Researcher: The target is the Zn finger protein HypA/HybF from Anaerosolibacter.

Target sequence: MHDTILLGRISQALDGLCKENNILKVDQILVGVSPNSHVNSENLKTYLQEHNAPAVGEWTDVLVQKEEIEEQSAVIHSLKGDILAR

Starting minibinder: MKKKKELYAYVFMKEDSSEDEVFLFPDEKTYKKFVKIVRKAYREAKKNEKDYYKNGGNFSYKDIVKDVKKEFEKQQ

In silico complex, binder last:
Amino acid sequence: MHDTILLGRISQALDGLCKENNILKVDQILVGVSPNSHVNSENLKTYLQEHNAPAVGEWTDVLVQKEEIEEQSAVIHSLKGDILAR
Amino acid sequence: MKKKKELYAYVFMKEDSSEDEVFLFPDEKTYKKFVKIVRKAYREAKKNEKDYYKNGGNFSYKDIVKDVKKEFEKQQ
């Protein structure tokens, strides 16, 4: 239950990044979480596929790593994807 | 035609906060330099907190990130 709050924050931030940067499809997202976080690659990918479609799908590589950051927090480090060509 | 884009962002999110810290960087080298500085600052802050000289438990990771970003923008 508590995991859905942080997952939702990541989802909202990803949506903003995609809109501001015209990213149509996400190839890879790298997220850092605290060592005790329940967020992992599997549950984050499942969440993002549900809430950030069609930008995120089965093709998306969702990488989660543990980091020395504050508990109950996360960092998006990088986003790789396809953009609209002019 | 689709083009590939690599975005280097430090987007800090916390469960209990309604505000995120969002910083974008021009390339991976600049981004990695920023992250190293933040990690060092955080380790230093945690040592002081544990040593009782800090105002125990009032330090904020968010404030550390903001302070590092300010210094980073001043040019190194």

All structures and binding outcomes here are computed rather than measured.

Does the binder mutation Y61E weaken binding?

Modeller: No, predicted binding looks unaffected. Like the tyrosine, E61 rests against target I69 and E70. It adds backbone hydrogen bonds with E70 but brings like charges together, and these may cancel. The starting design remains the current lead.

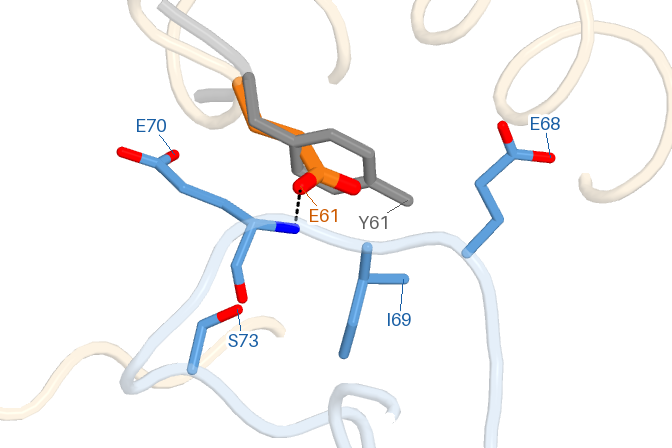
Y61E near target I69 and E70, with the old side chain gray, the new one orange and target residues blue. Dashes in these pictures mark polar contacts in a single prediction; the description keeps to bonds found in a majority of the models.

Researcher: Is the A9N+F12N+D16P+Y61I variant a weaker or stronger partner for the target?

Modeller: Weaker, the prediction says, so it is dropped. N9 adds a hydrogen bond to target I76's backbone, but N12 only grazes target S73 and I61 loses target I69. Asparagine also suits strands poorly, though no single mutation can be blamed.

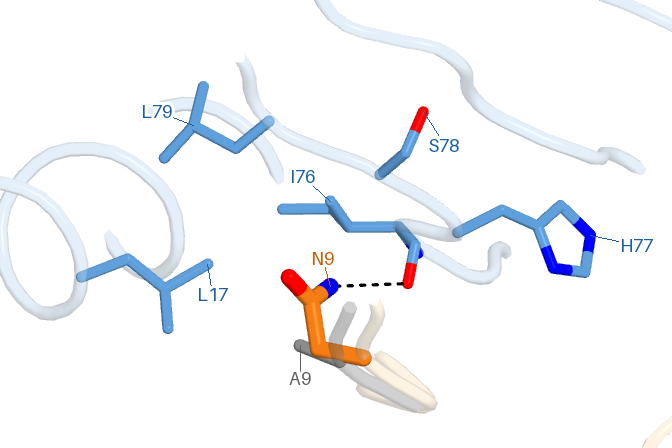
A9N near target I76 and H77.

Researcher: I'm planning to introduce K3R+E15Q. What happens to binding?

Modeller: Predicted binding stays put, as does the lead. R3 and Q15 lose side contacts with target A85 and L6, respectively, but keep their backbone hydrogen bonds to target I83 and Q72, which may matter more.

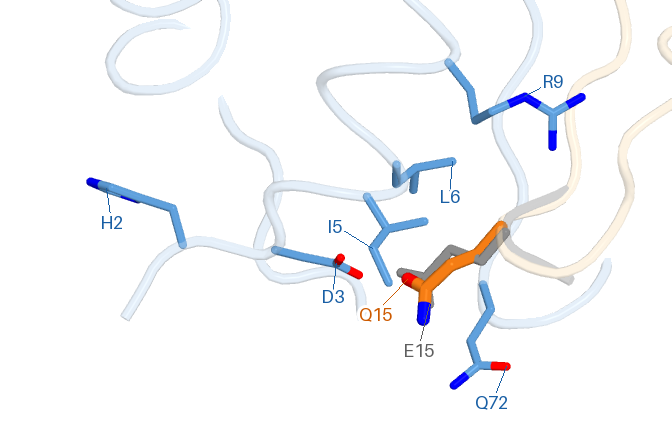
E15Q near target I5, L6 and Q72.

Researcher: Say whether Y8W raises binding.

Modeller: It does in the prediction, and this becomes the current lead. Both rings lie against target S78 from the binder's first strand. The larger indole may cover more surface, but no new contact explains the gain.

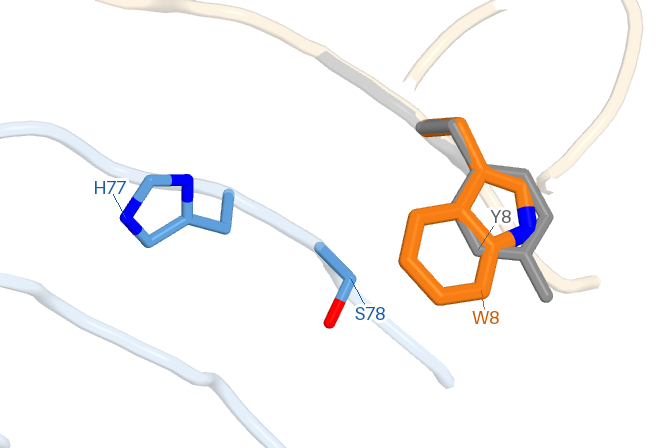
Y8W beside target H77 and S78.

Researcher: So if I introduce L24K+Y31Q, does binding go down?

Modeller: No, it is predicted to go up, and both are kept. On the second strand, L24 hardly reached the target, whereas K24 forms a salt bridge with target E20. In the first helix, Q31 retains the tyrosine's hydrogen bond to target H77, while binder Y10 and V35 now meet that histidine. Either mutation could be responsible.

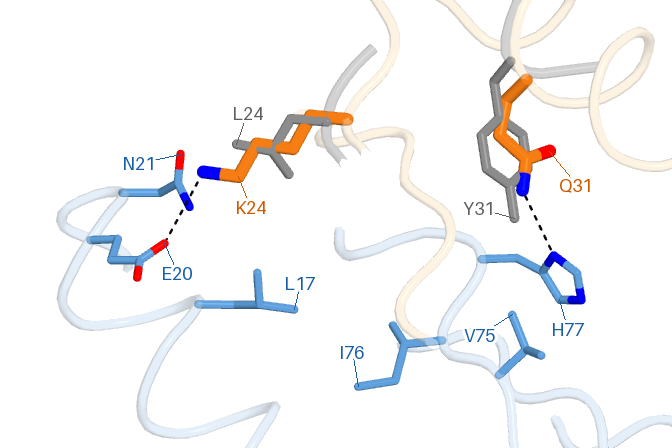
Y31Q and L24K with target E20 and H77.

Researcher: Does S17A+R39E weaken binding?

Modeller: No, computed binding is about the same, so neither is kept. A17 still reaches target R9 through its backbone. E39 trades a salt bridge with target E67 for like charges near E67 and E68, suggesting that bridge contributes little.

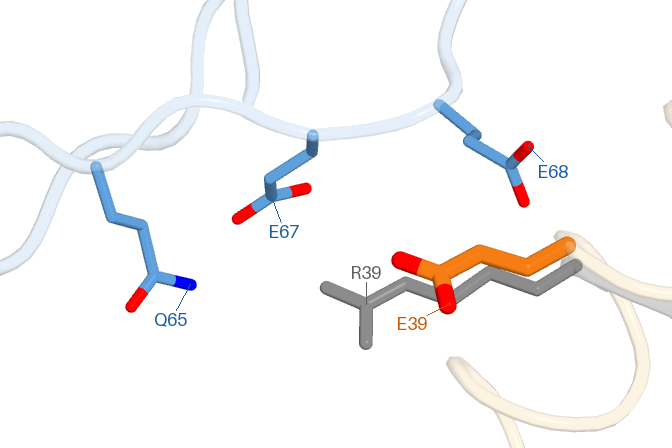
R39E near target E67 and E68.

Researcher: Is K4L+L7T+Y10R+S17K a weaker or stronger partner?

Modeller: Much weaker, by prediction, and it is discarded. No reliable bound arrangement emerges, so new contacts are unknown. In the lead, K4 pairs with target D27 and D82, L7 meets target L17 and L79, and Y10 covers target V75 and H77. Changing these together may undermine the first strand's grip.

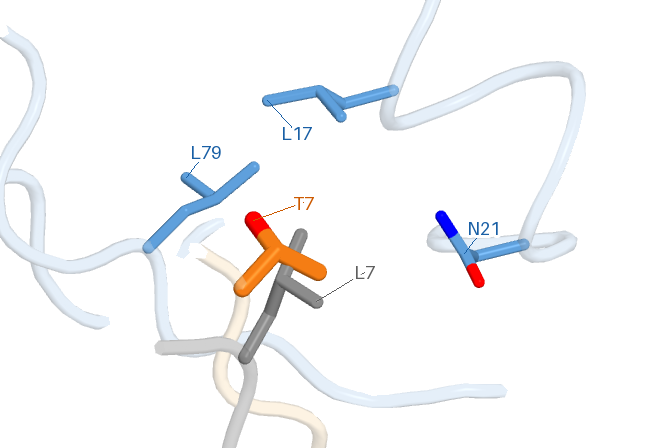
L7T with target L17, N21 and L79.

Researcher: I'm planning K4R+K5I+E6A+E15R. What happens?

Modeller: Modelled binding stays put, and the lead stands. R4 preserves the salt bridges to target D27 and D82, I5 still meets target I83, and A6 still touches target K80. R15 removes a like-charge pairing with target D3 but loses target L6.

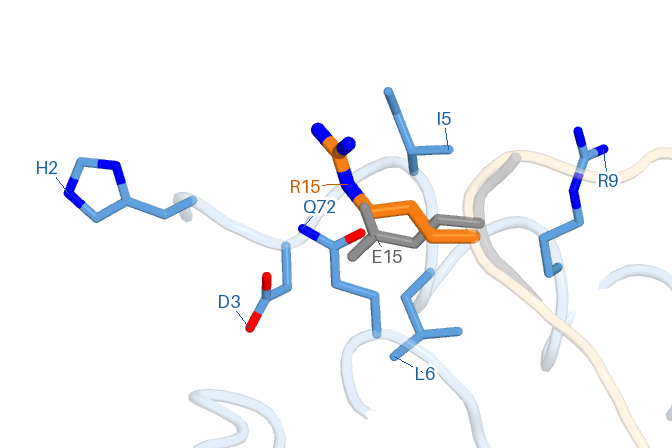
E15R near target D3, I5, R9 and Q72.

Researcher: Say whether M13I+K24F raises binding.

Modeller: It does, as modelled, giving a new current lead. Like methionine, I13 nestles between the target's helix, at R9, I10 and A13, and its strand, at I76. Its branched side chain suits a strand. F24 exchanges the salt bridge to target E20 for hydrophobic contact with target L17. Both changes are plausible contributors.

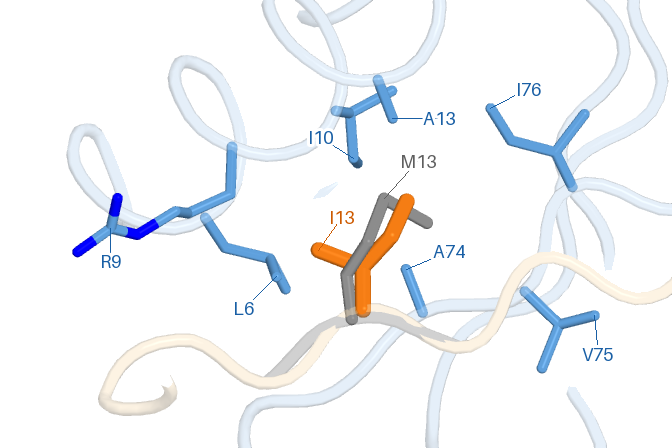
M13I among target R9, I10, A13 and I76.

Researcher: So if I introduce K4R+F12L+E15A+D20N, does binding go down?

Modeller: No, the prediction goes up, and all are carried forward. A15 keeps the loop's backbone hydrogen bonds to target R9 and Q72, touches target L6, and removes the charge near target D3. R4 bridges only to target D27, while L12 and N20 make little contact. Charge relief might help, but the earlier variants without E15 showed no gain, so the cause is unclear.

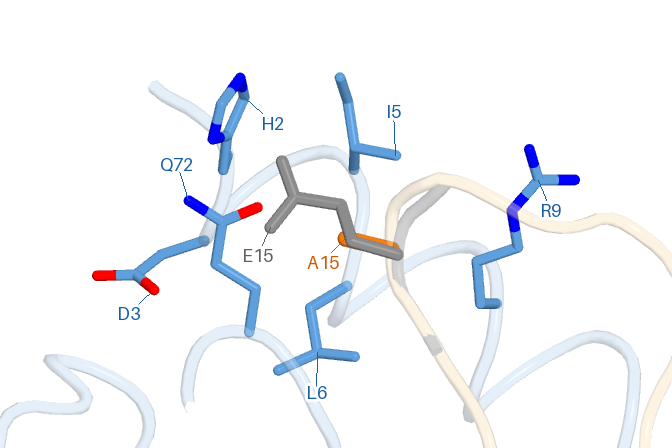
E15A near target D3, L6, R9 and Q72.

Researcher: Does A9V+V11I weaken binding?

Modeller: No, binding is predicted to be unaffected, and the lead is unchanged. V9 adds contact with target I76 and H77, while I11 meets target L17 and I76 just as valine did. The extra bulk seems merely tolerated.

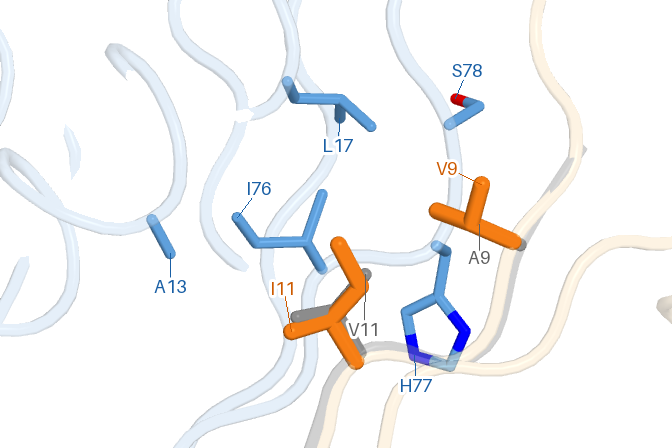
V11I and A9V near target L17, I76 and H77.

Researcher: Is E6A a weaker or stronger partner?

Modeller: Apparently neither, in the prediction, so E6 stays. The glutamate lies against target K80 without a salt bridge, and alanine scarcely reaches it. That contact looks dispensable.

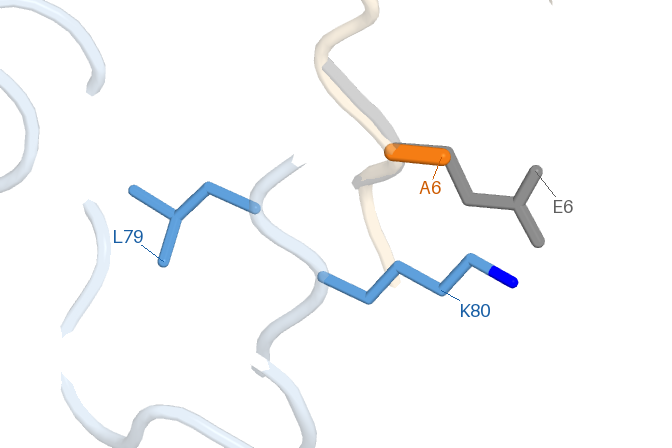
E6A beside target L79 and K80.

Researcher: I'm planning E6D+W8F+Y10R+D16E. What happens to binding?

Modeller: Predicted binding decreases sharply, so the variant is set aside. F8 largely loses the tryptophan's contact with target S78 and K80. R10 gains a salt bridge to target E67 and a hydrogen bond to target H77, but binder Q31 and V35 lose their hold on that histidine's side chain. D6 and E16 change little. Y10R appears in both steep declines, making it a suspect, though it is never tested alone.

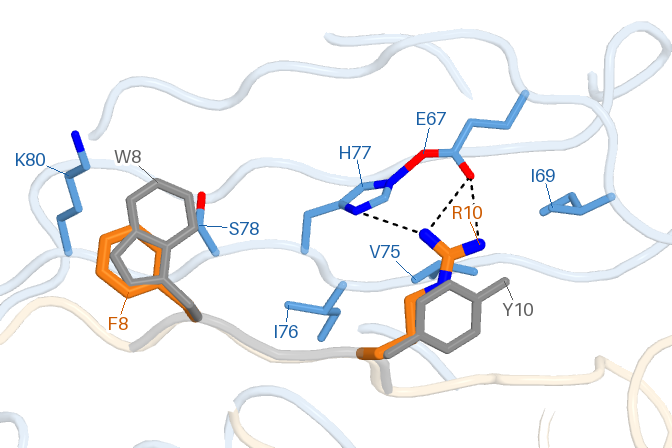
Y10R and W8F with target E67, H77, S78 and K80.

Researcher: Say whether K5M+L7S+A9V+A15E raises binding.

Modeller: It doesn't; computed binding is flat, and none is kept. S7 loses leucine's side-chain contacts with target N21 and L79 but keeps the backbone bond. M5 now reaches target I23 and L79, perhaps compensating. V9 again meets target I76, and E15 adds target I5.

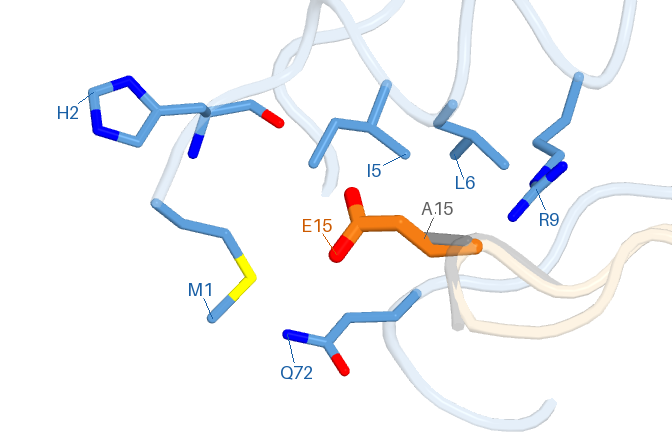
A15E near target I5, L6, R9 and Q72.

Researcher: So if I introduce S18E+V35A, does binding go down?

Modeller: No, it is expected to hold steady, leaving the same lead. Loop position 18 only brushes target R9 either way. A35 mostly loses target H77, but binder Q31 settles against it, possibly making up the difference.

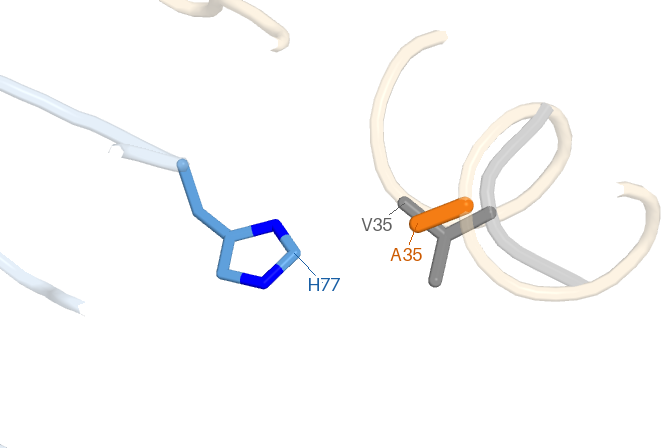
V35A beside target H77.

Researcher: Does A9V alone weaken binding?

Modeller: No, modelled binding looks unaffected, so A9 stays. Valine keeps the backbone bond to target H77 and adds contact with it and I76, evidently to little effect.

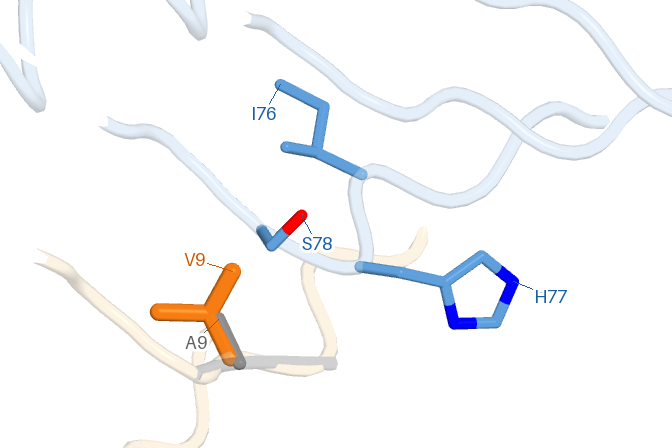
A9V near target I76, H77 and S78.

Researcher: Is E6D alone a weaker or stronger partner?

Modeller: Neither, the prediction suggests, and it is not adopted. The shorter acid still touches target K80. The steep decline in the earlier variant containing E6D therefore probably came from its other mutations.

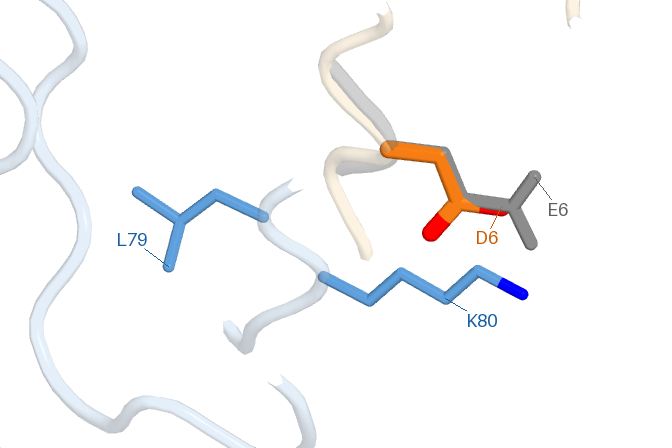
E6D beside target L79 and K80.

Researcher: I'm planning K2G+S17D. What happens?

Modeller: Computed binding stays put, and the lead holds. G2 gives up a salt bridge to target D82. Target R9 loses its hydrogen bonds to binder positions 15 and 17 but finds D16, S18 and N20, so this loop seems adaptable.

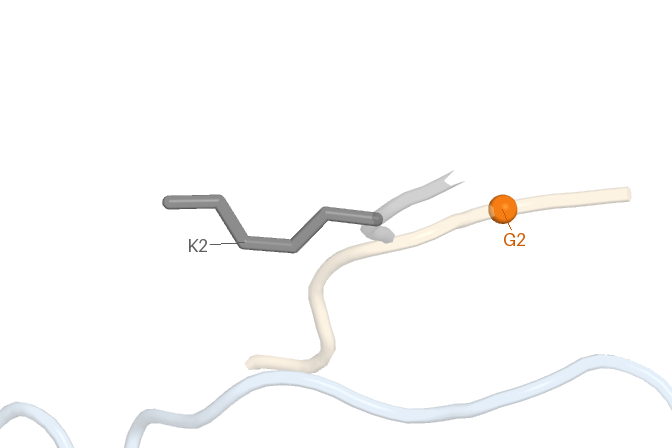
K2G, with the old binder laid onto the new pose and no target residue close enough to draw.

Researcher: Which design is best overall, and what does this target want?

Modeller: The best is the current lead, carrying K4R+Y8W+F12L+M13I+E15A+D20N+L24F+Y31Q. It is predicted to bind far better than the start, with a confidently modelled interface.

Final sequence: MKKRKELWAYVLIKADSSENEVFFFPDEKTQKKFVKIVRKAYREAKKNEKDYYKNGGNFSYKDIVKDVKKEFEKQQ

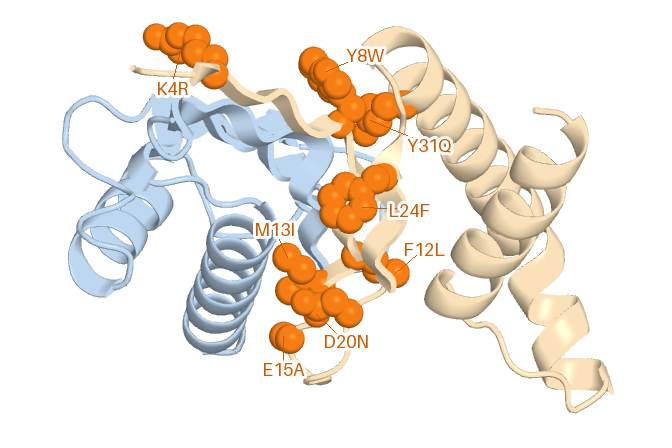
The final complex, with the target pale blue, the binder pale orange and side chains that differ from the start as orange spheres.

Modeller: The predictions favor a binder strand paired along target Q72 to I83, through backbone hydrogen bonds from the odd positions 3 to 15. On one face, they favor hydrophobic side chains at binder 11 and 13, supported by 7 and 24, against the target's helix and strand around I10, L17, I76 and L79. On the other, they favor tryptophan at binder 8 over target S78 and K80, the only improvement isolated to one mutation. Binder Y10 and a hydrogen-bonding Q31 by target H77 appear worth keeping, as does a positive residue at binder 4 near target D27.

Binder positions 2, 6, 15 and 39 look permissive, and an individual salt bridge seems to count for little. Avoid arginine at binder 10, shrinking the ring at 8, and asparagines at 9 and 12, remembering that these warnings come from combined mutations.